User: The target is a winged helix-turn-helix transcriptional regulator from Acidimicrobiales, possibly just one domain of it: MVQPKLSPVEMTLVRLLQKNARMTNKDLAKAAGIAESTCLEKVRSLQQRGVIRGWHAEVDLAAIGRPIRVLISVRLQPKTTEAVNRFQQEVLAADETLSVATVAGNDDFIVEVAVADVDHLRSFLFEHITNQPHVTDTHTLLVYDYRRKSVIEPVADDDGV

The starting design is an 85-residue minibinder: GEEEVEIEREVKELGRTEDSELVELTVRQRARAGGRTFNVSFKLFLLFRRDDDKAAEKIRELLDELAELARDQVEAWERRVRAER

Predicted structure:
């Protein structure tokens, strides 16, 4: 069953908070055209329902000493539930890991990593990828340019014509 | 016989403006041990000015670094596979 869709007001709040999560409740309510008490209640509800999963700073990785971003495509053979789970757990425990996606296709995982330099990348690959059981393929793409959109529009309801 | 594991290197020009050039560097290596095969590759883009007279040196240095990374991965994989026998 699909969860209840966001109301127009809730969509506005989600949009505004994606753009600036540090808006005061007063300014947020004003921008959304609602009372402050209503705004506070709706934001709390969005958090409780998991629509807003948290508040985080977006960090320039180069500024914190991790200018090298890579995508590592990894294949396991044979592919067993145990090997898949172990791979995910090991990689997620590493400080260098930004994300792990389990994918369909020729490979099984896409691991996104940020490191300080080539020696750091070498150590990461050795310690966390190549030493994993069943690894048969690693394909590392060094990221040339990375851009992330911070404001993502909810999918429109068919009534939204 | 004894396999010679050769690192393949490739430089591919992707595009050019009047003062800049974008190239794609690729390093690939295949290894075999214990009846198993391991494939590793590295790929990156490099943008440089057309009048950068150090571009060839930069490309060569990056290819050498990528080749070393590939060789290190292959060696680590080979050690693991052989220790399992």
């Amino acid at each position: 069953m699909v969860q209840p869709k966001l109301s127009p007001v809730e969509m506005t709040l989600v949009r505004l908070l994606q753009k600036n999560a540090r808006m005061t409740n007063k300014d947020l309510a004003k921008a959304a055209g609602i009372a402050e008490s209503t705004c506070l209640e709706k934001v709390r509800s969005l958090q409780q329902r998991g629509v807003i999963r948290g508040w985080h700073a977006e960090v320039d990785l180069a500024a914190i000493g991790r200018p090298i971003r890579v995508l590592i495509s990894v294949r396991l053979q044979p592919k067993t539930t145990e090997a898949v789970n172990r791979f995910q757990q090991e990689v997620l425990a590493a400080d260098e890991t930004l994300s792990v996606a389990t994918v369909a296709g020729n490979d099984d995982f896409i691991v996104e990593v940020a490191v300080a330099d080539v020696d750091h990348l070498r150590s990461f690959l050795f310690e966390h990828i190549t030493n994993q059981p069943h690894v048969t393929d690693t394909h590392t793409l060094l990221v040339y340019d990375y851009r992330r959109k911070s404001v993502i529009e909810p999918v429109a309801d068919d009534d939204g014509v | 016989g004894e396999e010679e594991v050769e690192i393949e290197r490739e430089v591919k020009e992707l595009g050019r403006t009047e003062d800049s050039e974008l190239v794609e560097l690729t390093v690939r290596q295949r290894a075999r041990a214990g009846g198993r095969t391991f494939n590793v590759s590295f790929k990156l883009f490099l943008l440089f000015r057309r009048d950068d007279d150090k571009a060839a040196e930069k490309i060569r240095e990056l290819l050498d670094e990528l080749a070393e990374l590939a060789r290190d991965q292959v060696e680590a994989w080979e050690r693991r596979v052989r220790a399992e026998r």

Where do they meet?

Expert: The binder's third strand pairs with the target strand running from T136 to L142, and its far end reaches the target's Y144. Alongside, the binder's helix lies against a target helix bearing V118, R122, L125, F126 and T130. These structures and all the binding effects are computed, not measured, and may be mistaken.

User: What does L69E do to the starting design?

Expert: It is predicted to bind far worse. L69, on the binder's helix, rests against the target's V118 and R122, and with glutamate there no reliable complex emerges. Although R122 offers an opposite charge, this spot probably needs a nonpolar side chain against the valine and the arginine's hydrocarbon stem. The start remains the running best.

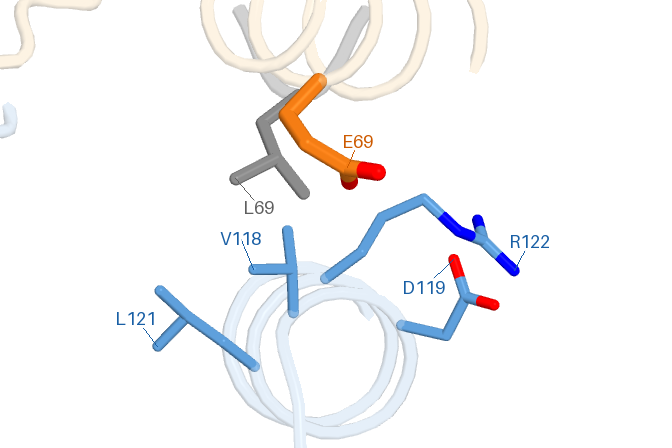
L69E near the target's V118, L121 and R122, with the old side chain gray, the new one orange and target residues blue. Each close-up shows one of several predicted models, with close polar atoms joined by dashes; a bond that most other predictions lack is treated as absent in the text.

User: What about S41V+L44N+L69F+W77F?

Expert: Computed binding drops steeply, leaving no dependable pose. In the binder's starting strand, S41 hydrogen-bonds to the target's H139 and L44 lies against its L142. Valine has no hydroxyl, and asparagine brings a polar group to a greasy neighbor. In the helix, L69 gains bulk, while W77 only grazes the target to begin with. The blame could lie with any of them.

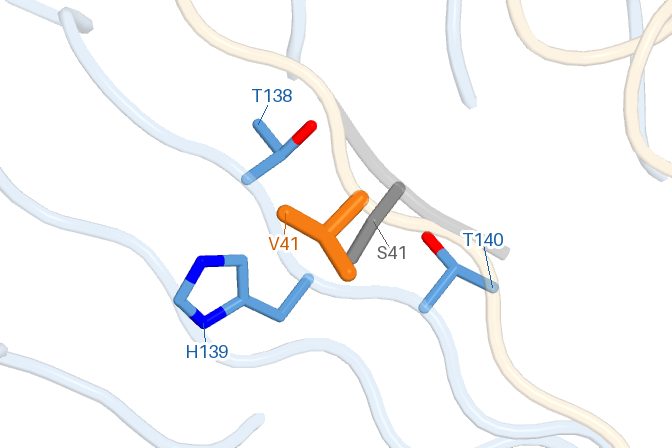
S41V beside the target's T138, H139 and T140.

User: And F42K+L44R+Q73Y?

Expert: This is a large predicted loss, with the binder's placement uncertain. It puts positive charges where F42 meets the target's L125 and T140 and where L44 meets L142. It also replaces Q73, which hydrogen-bonds to the target's T130 and T138, with a bulky ring. Each change is plausibly harmful, but their effects can't be separated.

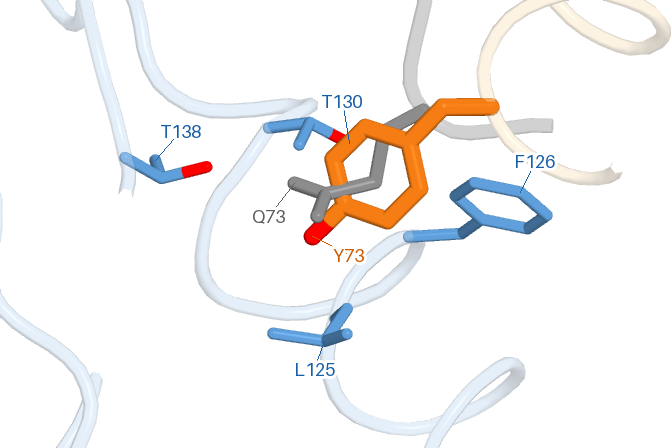
Q73Y among the target's L125, F126, T130 and T138.

User: How does F38L+F45M+L69F+R80L fare?

Expert: It is computed to be strongly unfavorable, and no trustworthy complex forms. The binder gives up the rings that cover the target's T136 and T138 (F38) and Y144 (F45), and again carries L69F. R80 hydrogen-bonds to the target backbone at T130 and V135, which a leucine side chain cannot do. That loss may matter, though it isn't tested alone.

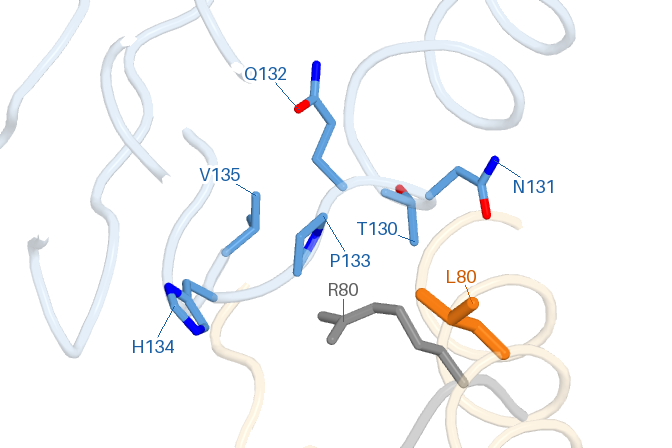
R80L by the target's T130 to V135 stretch.

User: What happens with L22V+K43R+E65D+L69F?

Expert: Predicted binding falls sharply, again without a credible pose. These changes look mild: the binder's L22 and E65 merely brush the target, and K43, which lies against the target's L141, keeps its charge. L69F is common to three heavy losses, so I suspect the ring fits poorly by V118 and R122, but it always comes with other mutations.

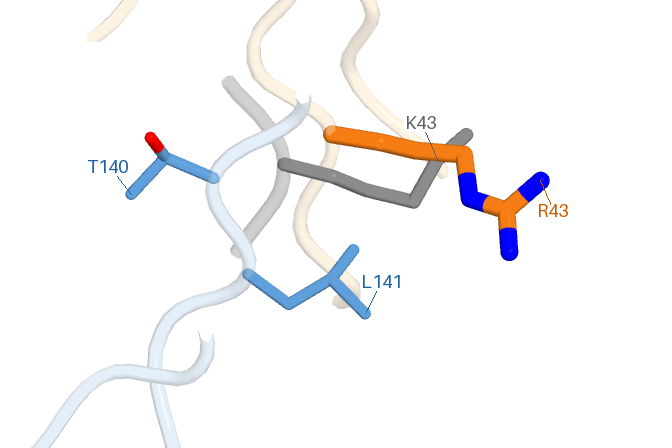
K43R next to the target's T140 and L141.

User: What about F42V+K43F+Q73L?

Expert: The variant is predicted to bind much worse, and its position on the target is unresolved. Binder position 42 shrinks beside the target's L125, and 43 gains a ring beside L141. Leucine at 73 cannot make glutamine's hydrogen bonds to T130 and T138, which could leave those hydroxyls without a partner. None of these variants is carried forward.

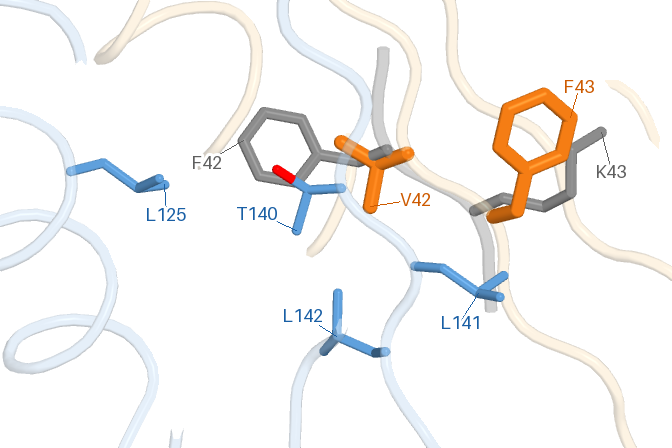
K43F and F42V with the target's L125, T140, L141 and L142.

User: What does D72G do alone?

Expert: Computed binding is about the same. D72, on the binder's helix, forms a salt bridge with the target's R122, whereas glycine makes no lasting contact. The bridge seems dispensable, perhaps because exposed ion pairs gain little over contact with water. The start stays the running best.

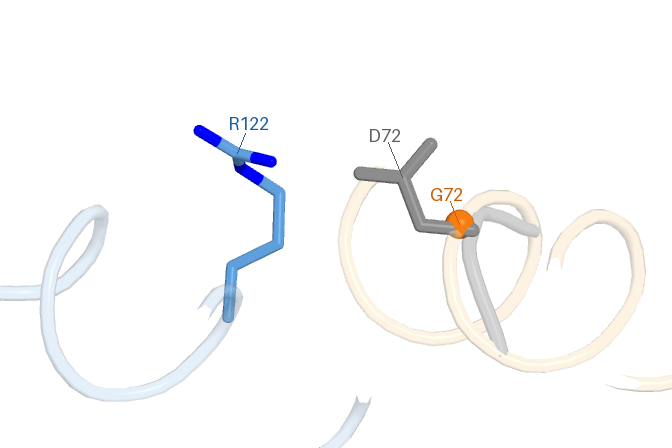
D72G opposite the target's R122.

User: And L14V+T17S+F42H+F45L?

Expert: There is no clear predicted change, so it isn't kept. Binder positions 14 and 17 make no steady target contact before or after. H42 loses phenylalanine's contact with the target's L125 but hydrogen-bonds to T140, and L45 still meets Y144. Meanwhile the binder's L69 shifts from V118 toward L121 and L125, and A76 leaves T130. Phenylalanine appears not to be essential at either 42 or 45.

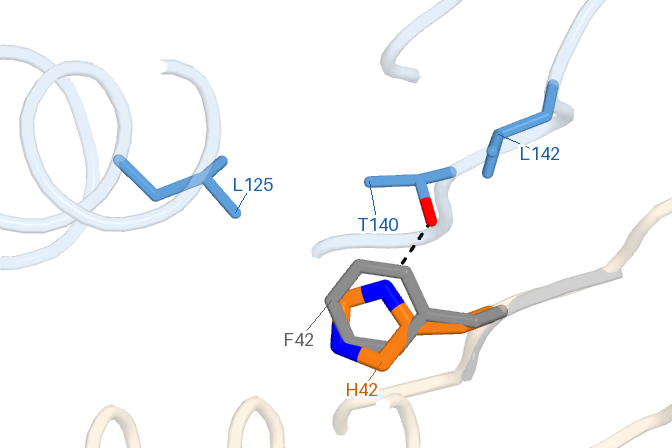
F42H near the target's L125, T140 and L142.

User: How about F38E+S41I+D72E?

Expert: That is a heavy predicted loss, with no convincing pose. Glutamate puts a charge where the binder's F38 covers the target's T136 and T138, and isoleucine removes the S41 hydroxyl that bonds to H139. Since D72 can be removed with little effect, the strand mutations are the likelier causes.

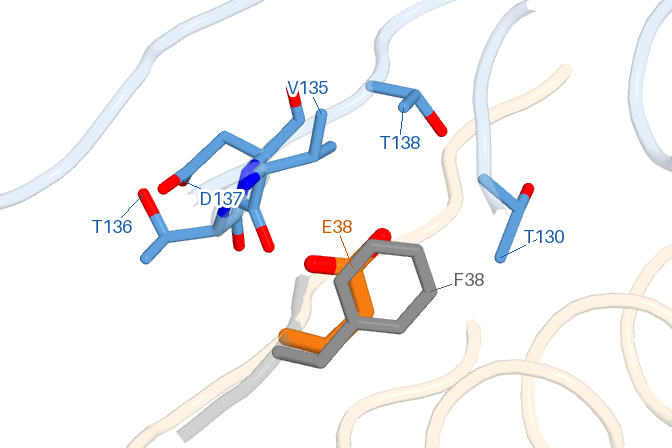
F38E, with the variant laid onto the earlier design's pose, near the target's T130, T136 and T138.

User: What does V40S+K43T+L44A+E65L give?

Expert: A predicted gain, and it becomes the running best. On the binder's helix, E65 only skims the target's V118, but L65 settles against it. In the strand, T43 keeps the backbone pairing with T140 and L142 and the contact with L141, A44 still meets L142, and position 40 stays marginal. The binder's Q73 also trades packing on L125 for T130.

Leucine suits a valine neighbor, and threonine favors strands, so either may help, though neither is isolated.

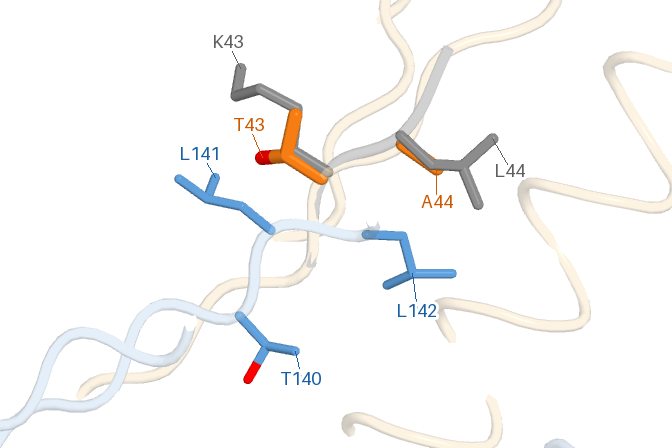
K43T and L44A along the target's T140, L141 and L142.

User: What about E68K on that design?

Expert: Predicted binding holds roughly level. E68, on the binder's helix, has a salt bridge with the target's R122, and lysine puts a like charge there instead. The binder's W77 also picks up contact with T130. As at position 72, charge pairing with R122 seems to count for little. The mutation isn't kept.

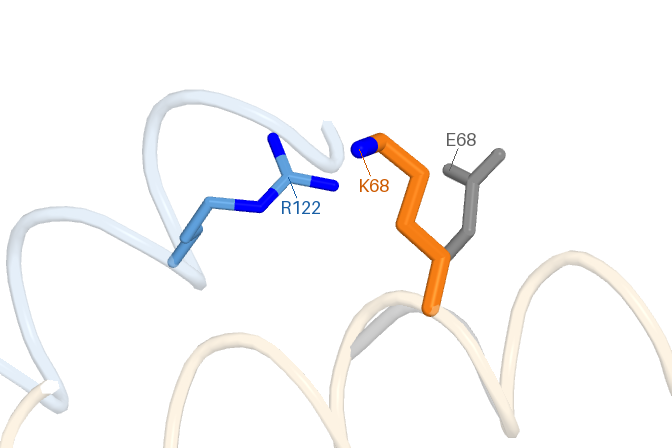
E68K facing the target's R122.

User: And F42L+D72G+A76V?

Expert: Computed binding goes up, making this the running best. In the binder's helix, A76 touches only the target's F126, while the larger V76 reaches T130 and N131 too. G72 gives up the R122 salt bridge, and L42 keeps T140 but loses L125. Elsewhere, the binder's L22 gains contact with Y144, F38 with T130 and Q73 with L125, while N39 packs less on D137.

Fuller packing by valine is a plausible explanation, especially as D72G alone is neutral in the starting design, but the three arrive together.

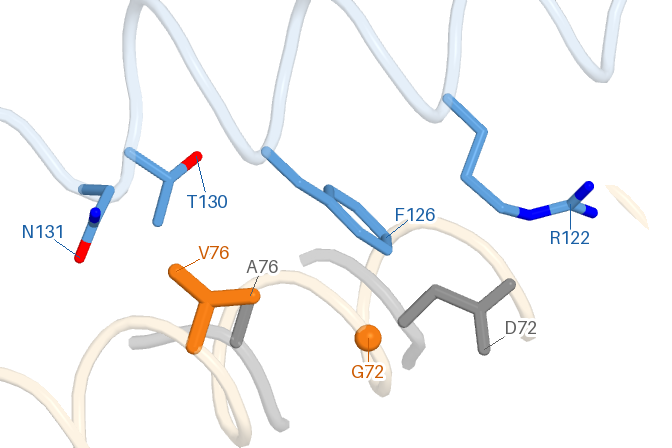
A76V and D72G with the target's R122, F126, T130 and N131.

User: What does F45V do?

Expert: It is computed to be favorable and is carried forward. Like phenylalanine, V45 lies against the target's Y144, while the binder's L47 loses its contact there. The contacts don't explain the gain. Valine's preference for strands might steady this end of the pairing.

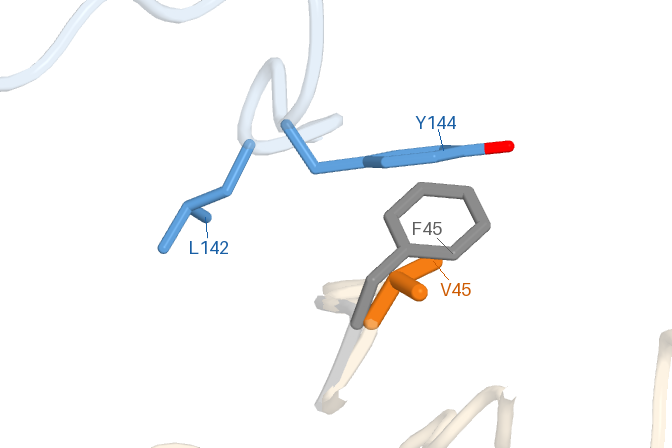
F45V beside the target's L142 and Y144.

User: How does T37V+E68D+Q73E compare?

Expert: Computed binding is essentially unchanged, and the running best stands. Binder position 37 hardly reaches the target's T136 either way, and D68 keeps the salt bridge with R122. E73 preserves glutamine's hydrogen bonds to T130 and T138 and its contact with L125 and F126, and adds packing on T130. Glutamate has a similar shape and can accept bonds from threonine hydroxyls, which probably explains why it is tolerated.

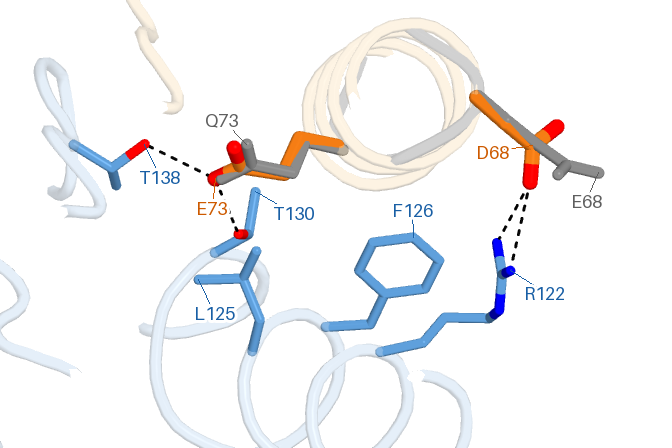
Q73E and E68D with the target's R122, L125, F126, T130 and T138.

User: What about I7E+L47R+E68D+Q73E?

Expert: It is predicted to bind better and takes over as the running best. D68 and E73 make the same contacts as in the previous variant, and the binder's T43 loses its packing on the target's L141. Binder positions 7 and 47 have no steady target contact before or after. The gain may owe something to I7E and L47R, or to leaving out T37V, but the contacts don't show why.

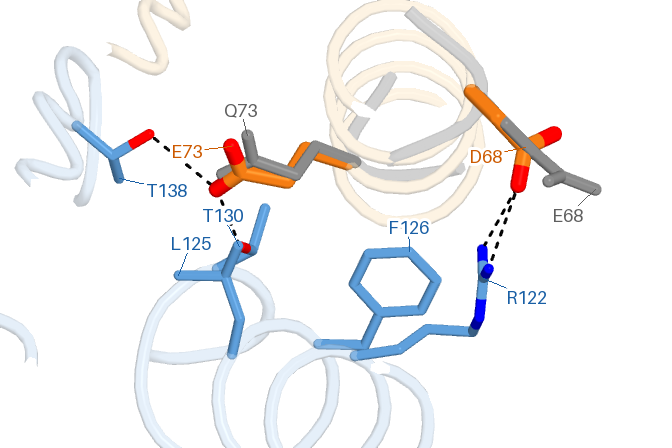
Q73E and E68D near the target's R122, L125, F126, T130 and T138.

User: And L42F?

Expert: The predicted effect is neutral, so leucine stays. Restoring phenylalanine adds the target's L125 to the T140 contact, and the binder's T43 meets L141 again. The extra contact brings no evident benefit, which also suggests F42L did not drive the earlier gain.

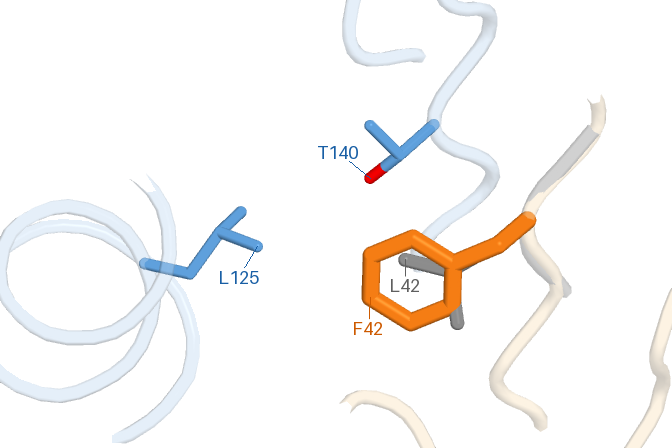
L42F against the target's L125 and T140.

User: Which design is best overall?

Expert: The one carrying I7E+V40S+F42L+K43T+L44A+F45V+L47R+E65L+E68D+D72G+Q73E+A76V. It has a confidently modelled interface and is predicted to bind far better than the start: GEEEVEEEREVKELGRTEDSELVELTVRQRARAGGRTFNSSLTAVLRFRRDDDKAAEKIRELLDLLADLARGEVEVWERRVRAER

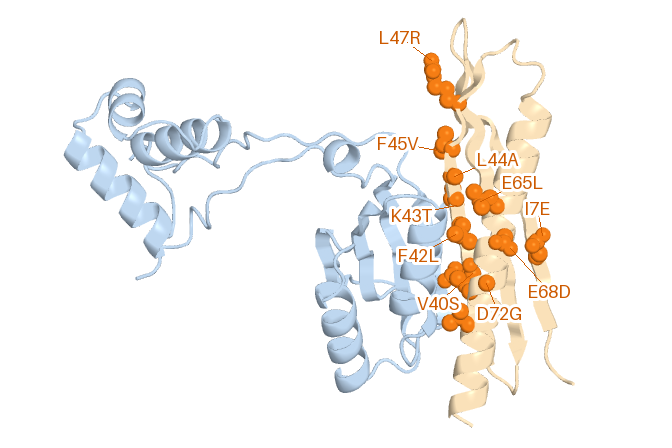
The final complex, with the target pale blue, the binder pale orange and side chains that differ from the start as orange spheres.

User: So what does this target want from a binder?

Expert: The predictions favor a strand that pairs through binder positions 39, 41 and 43 with the target backbone from T136 to L142. Every variant that holds its pose retains F38 over the target's threonines and S41 bonded to H139. Position 42 accepts leucine, phenylalanine or histidine against T140. Compact residues suffice after it: threonine at 43, alanine at 44 and, with its own predicted gain, valine at 45 against Y144.

On the binder's helix, they favor leucine at 69 by R122, and the best design has nonpolar L65 against V118 and V76 against F126. Position 73 suits glutamine or glutamate, bonded to T130 and T138, and R80 holds the backbone around the target's T130 to V135. Salt bridges from 68 or 72 to R122 each appear optional.

The clearest thing to avoid is glutamate at 69. Phenylalanine there, a charge at 38 or 42, long or polar replacements at 44, and loss of the hydrogen-bonding groups at 41, 73 or 80 all accompany large predicted losses, though only in combination with other mutations.